Mutating a nanobody against phosphoribosylpyrophosphate synthetase

The target, phosphoribosylpyrophosphate synthetase from Cytophagales (possibly one domain of it): MTMDTVLEIIKKLQDKGYHIDYNKSPNLKKLEKTPQLFKVDEIFRYEGLTDPEDETIVYAISSGINNQKGILVNGYGIYALPEVEEIINKLNAS

The starting nanobody, numbered sequentially like the target: QVQLQESGGGLVQAGGSLRLSCAASGSISSTYTVGWYRQAPGKEREFVAGIYWFGDTEYADSVKGRFTISRDNDTVYLQMNSLKPEDTAVYYCAAERYALTLREDYFDYWGQGTQVTVSS

All structures and binding changes here are computed predictions, not measurements.

The first candidate is E96K, in the binder's CDR3, where Glu96 forms a salt bridge with target Lys24. Following this mutation, the complex shows severely impaired predicted binding. No reliable pose emerges, probably because an attractive charge pair has become a repulsive one.

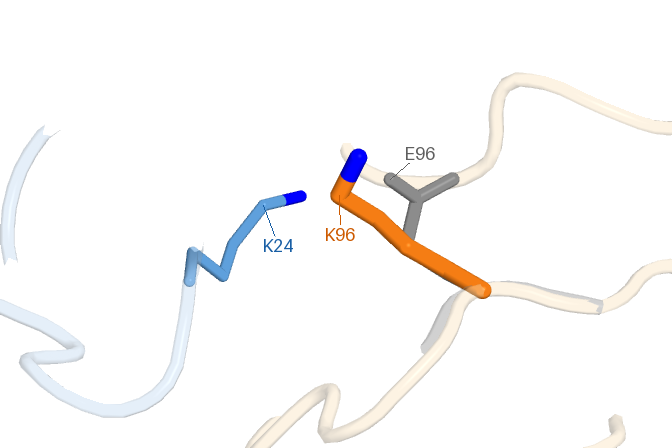
E96K overlaid on the earlier pose near Lys24, with the old side chain gray, the new one orange and target residues blue. Here and below, any dashes link polar atoms that lie close in one sampled model; the description keeps to bonds found in a majority of the models.

Next is W53F/R97E. Trp53 in CDR2 lies against target Asn23 and Val73, while Arg97 in CDR3 only grazes Lys24. According to the prediction, this variant binds better than the starting design, and it is carried forward. Phe53 keeps the same partners, and binder Phe54 now reaches Val73. The smaller ring may fit more easily, or the acid may suit the nearby lysine, but the effects cannot be separated.

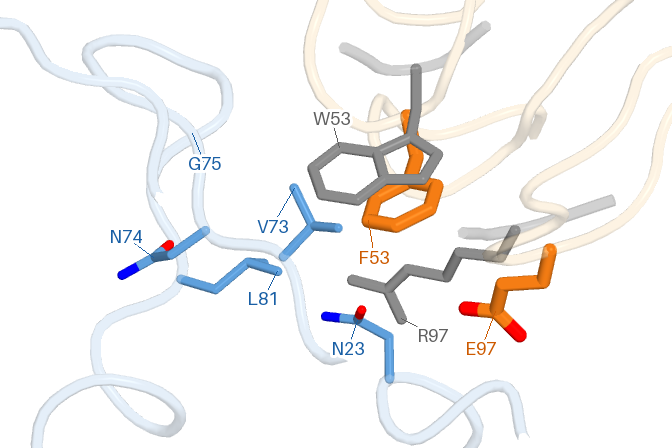
W53F/R97E, with target Asn23, Val73 and Leu81.

In S30L/Y98F, CDR1's Ser30 starts out hydrogen-bonded to the backbone of target Ile78 and resting on Tyr79; CDR3's Tyr98 contacts Asn23 and Lys24. The predicted verdict is stabilizing, making this the best design so far. Leu30 finds no consistent partner, whereas Phe98 adds target Leu81. Dropping the hydroxyl may suit that nonpolar neighbor, though either mutation could be responsible.

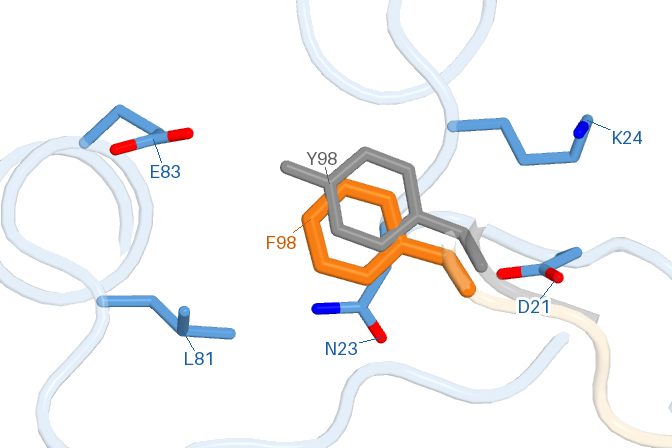
Y98F, with target Asn23, Lys24 and Leu81.

Y52A/E96D shortens both Tyr52, which rests on target Leu7 from CDR2, and Glu96, the partner of Lys24. The pair renders the binder far less potent in the prediction. Ala52 still touches Leu7 and Asp96 keeps the salt bridge, but the pose shifts and binder Glu58 loses its salt bridge to target Lys11. Shorter side chains may hold these contacts only by moving the whole binder.

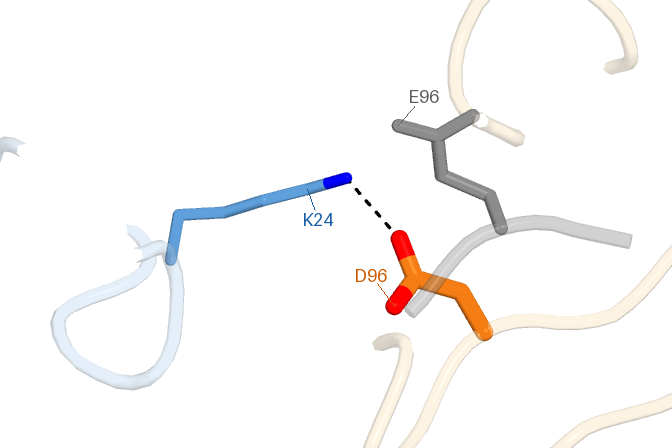
E96D, with target Lys24.

Y52H/E58V changes two CDR2 residues that lie on target Leu7, with Glu58 also pairing with Lys11. On this prediction, binding would be weaker. His52 stays on Leu7, but Val58 hardly reaches it and cannot form a salt bridge. Poorer coverage of the leucine or the lost charge pair could explain the decline.

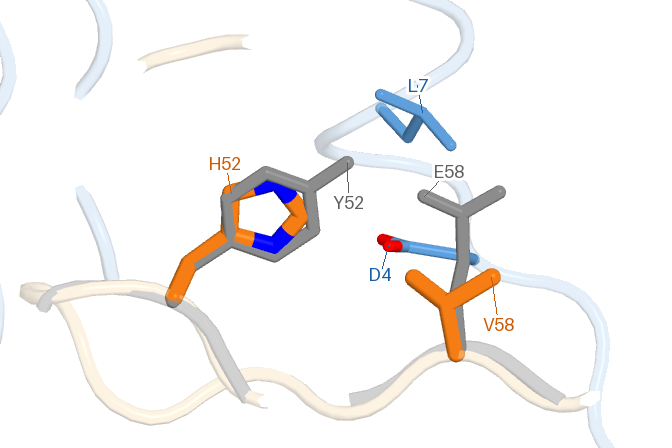
Y52H/E58V near target Asp4 and Leu7, with the old binder overlaid on the new pose.

Y106N replaces a CDR3 tyrosine that just brushes target Asp21 and Lys24. Following the mutation, predicted binding is essentially unchanged, and the best design so far stands. Asn106 makes no lasting contact, and a backbone hydrogen bond between binder Glu97 and Lys24 disappears, suggesting that neither that bond nor the ring contributes much.

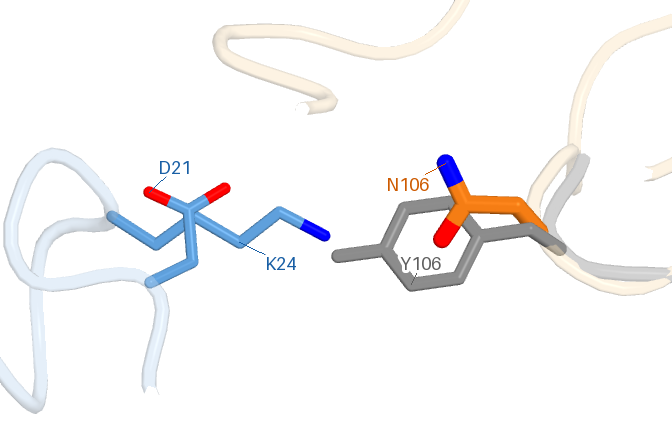
Y106N, with target Asp21 and Lys24.

Y52N/F53L removes the adjacent rings that sit on target Leu7 and on Asn23 and Val73, respectively. According to the prediction, this variant binds far worse than the best design so far. It has no dependable pose; presumably the smaller side chains cannot replace the broad packing surface of the rings.

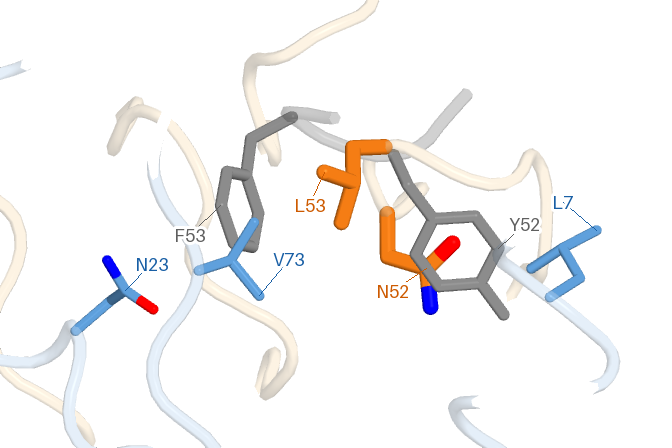
Y52N/F53L, with target Leu7, Asn23 and Val73.

Y52R/F53G replaces the same rings, over Leu7 and the Asn23–Val73 patch. The computed verdict is strongly destabilizing. Again the binder cannot be placed with confidence. Arginine would bring charge to a hydrophobic contact, while glycine removes a side chain and may loosen the loop.

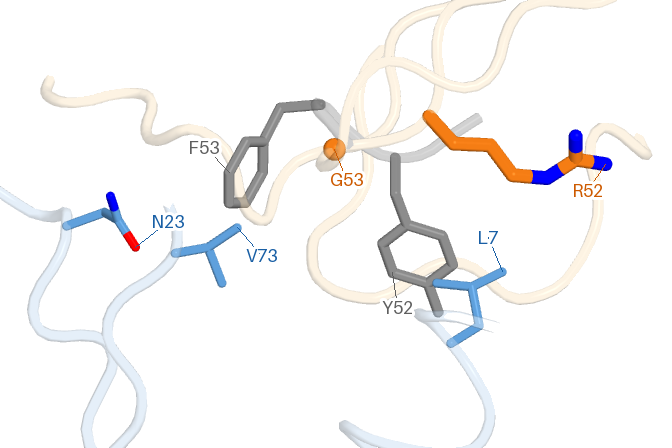
Y52R/F53G, with target Leu7, Asn23 and Val73.

F53L/Y106V keeps Tyr52, changing the ring on target Asn23 and Val73 along with the tyrosine that skims Asp21 and Lys24. It renders the binder much less potent in the model, with no convincing pose. Since position 106 tolerated asparagine, Leu53 is the likelier culprit, hinting that hydrophobicity alone is not enough there.

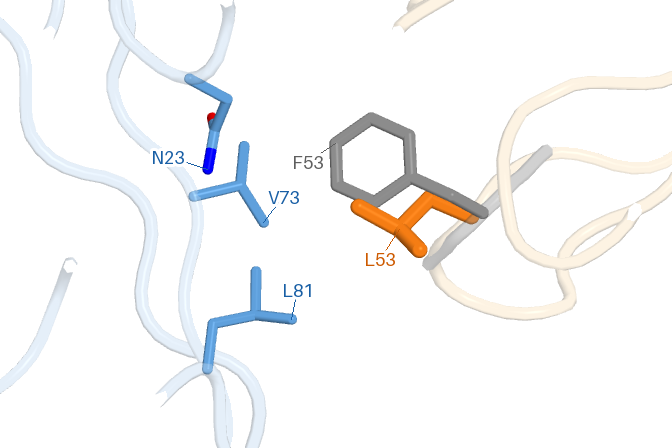
F53L overlaid on the earlier pose, with target Asn23, Val73 and Leu81.

Y52N/F53R returns to the rings covering target Leu7, Asn23 and Val73. On this prediction, binding would be much weaker. There is no trustworthy pose to inspect, but an amide and a charged group are plausibly poor partners for leucine and valine.

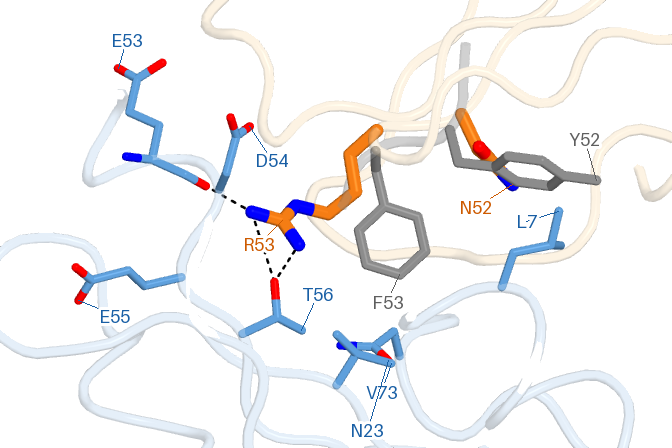
Y52N/F53R, with target Leu7, Asn23 and Val73.

Y106D puts an acid in place of the tyrosine lightly touching target Asp21 and Lys24. Following this mutation, the modelled complex binds about as well as before, and it is not adopted. Asp106 forms no steady contact, even with the lysine, and Glu97's backbone hydrogen bond is again lost. The position seems peripheral.

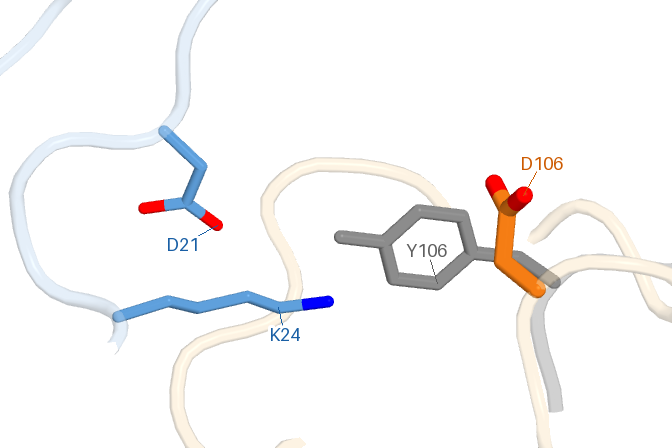
Y106D, with target Asp21 and Lys24.

F53P/E58D alters the ring on target Asn23 and Val73 and the glutamate contacting Leu7 and Lys11. According to the prediction, the variant binds far worse than the best design so far. No clear pose results. Proline removes the aromatic surface and may distort CDR2, although the shorter acid could contribute.

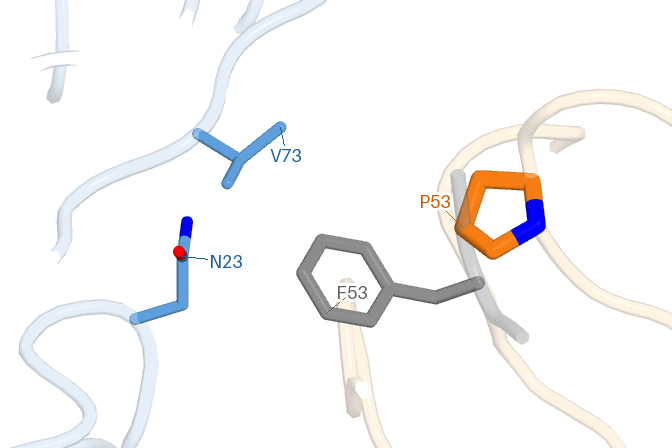
F53P, with target Asn23 and Val73.

F98H changes only the CDR3 ring lying against target Asn23, Lys24 and Leu81. The predicted verdict is strongly destabilizing. His98 keeps Asn23 and Leu81 but lets go of Lys24, and binder Leu100 leaves Ile10 while gaining Val73 and a backbone hydrogen bond with Asp21. The smaller, more polar ring apparently seats the loop less well.

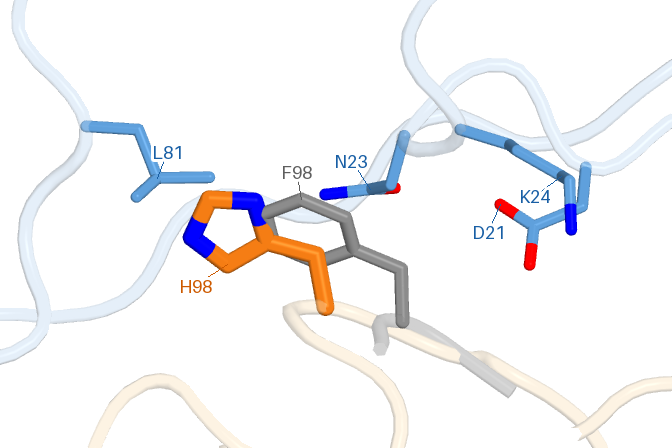
F98H, with target Asp21, Asn23, Lys24 and Leu81.

F53S/Y106D combines a change to the ring on target Asn23 and Val73 with the aspartate already tried at the tyrosine beside Asp21 and Lys24. It renders the binder far less potent in the prediction. Ser53 makes no stable contact, and binder Phe98 trades Leu81 for Val73 and Asp21. Because Y106D alone was neutral, the loss points to F53S, which probably leaves a gap the other ring cannot adequately fill.

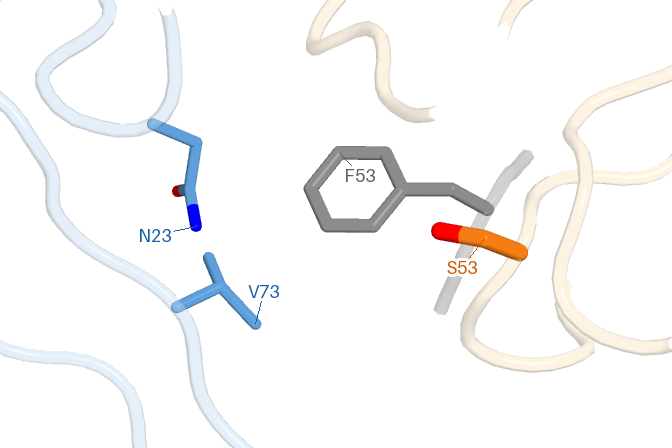
F53S, with target Asn23 and Val73.

D56V replaces a CDR2 aspartate that lies on target Leu7 and hydrogen-bonds to the backbone of Val6 and Leu7. On this prediction, binding would be stronger, and the candidate becomes the best design so far. Binder Val56 packs against both helix residues, Phe54 gains target Thr56, and framework Arg71 meets target Tyr79. Nonpolar packing seems to outweigh the lost hydrogen bonds, even though the Glu58–Lys11 salt bridge also goes.

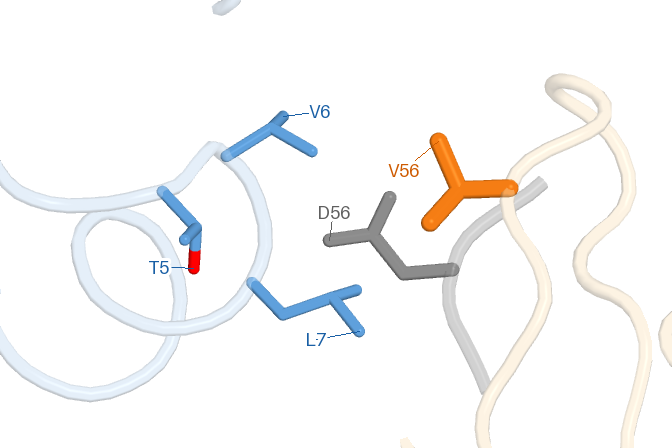
D56V, with target Thr5, Val6 and Leu7.

F54L/F98Y changes CDR2's Phe54, nestled among target Val6, Leu7, Ile10, Thr56 and Val73, and Phe98, which contacts Asn23 and Lys24. Following these mutations, predicted binding is severely impaired, and no credible pose remains. Tyr98 was accommodated in earlier designs, so suspicion falls on leucine being too small to span the site of Phe54, though it was not tried alone.

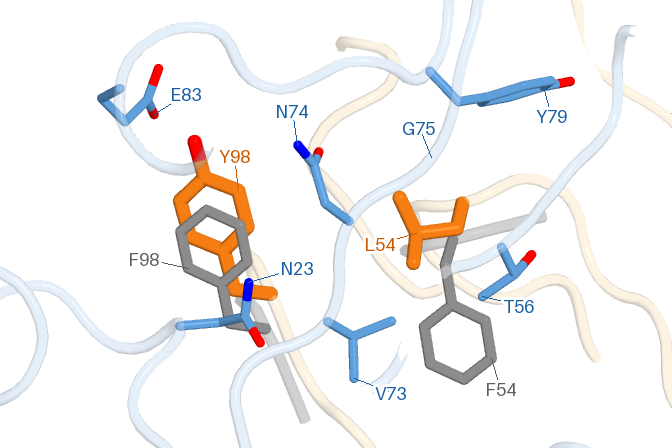
F54L/F98Y, with target Asn23, Thr56, Val73 and Tyr79.

The best design overall is therefore S30L/W53F/D56V/R97E/Y98F, predicted to bind far better than the start, through a confidently modelled interface.

Its sequence: QVQLQESGGGLVQAGGSLRLSCAASGSISLTYTVGWYRQAPGKEREFVAGIYFFGVTEYADSVKGRFTISRDNDTVYLQMNSLKPEDTAVYYCAAEEFALTLREDYFDYWGQGTQVTVSS

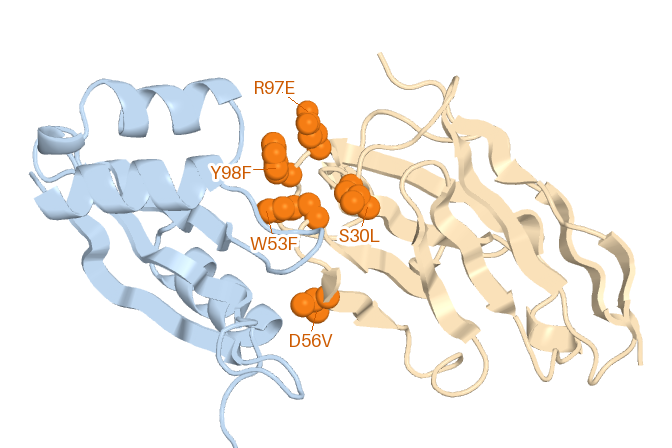
The final complex, with the target pale blue, the binder pale orange and side chains that differ from the start shown as orange spheres.

For this target, the predictions favor aromatic and nonpolar coverage. In CDR2, that means Phe53 over target Asn23, Val73 and Leu81, Phe54 between the Val6–Leu7–Ile10 helix face and Val73, and valine rather than aspartate at binder position 56. Tyr52 on Leu7 is worth keeping, although it was only ever changed alongside another residue. In CDR3, they favor Glu96 opposite target Lys24 and Phe98 against Asn23 and Lys24, with the never-mutated Leu100 covering Ile10, Asp21 and Ile71.

The edges look more forgiving: position 106 accepts asparagine or aspartate, although the final model has Tyr106 hydrogen-bonded to Lys24, and the salt bridge to Lys11 appears dispensable. What the predictions discourage is a positive charge at binder position 96, histidine at 98, and trading the CDR2 rings for smaller or charged, nonaromatic side chains, most clearly at 53.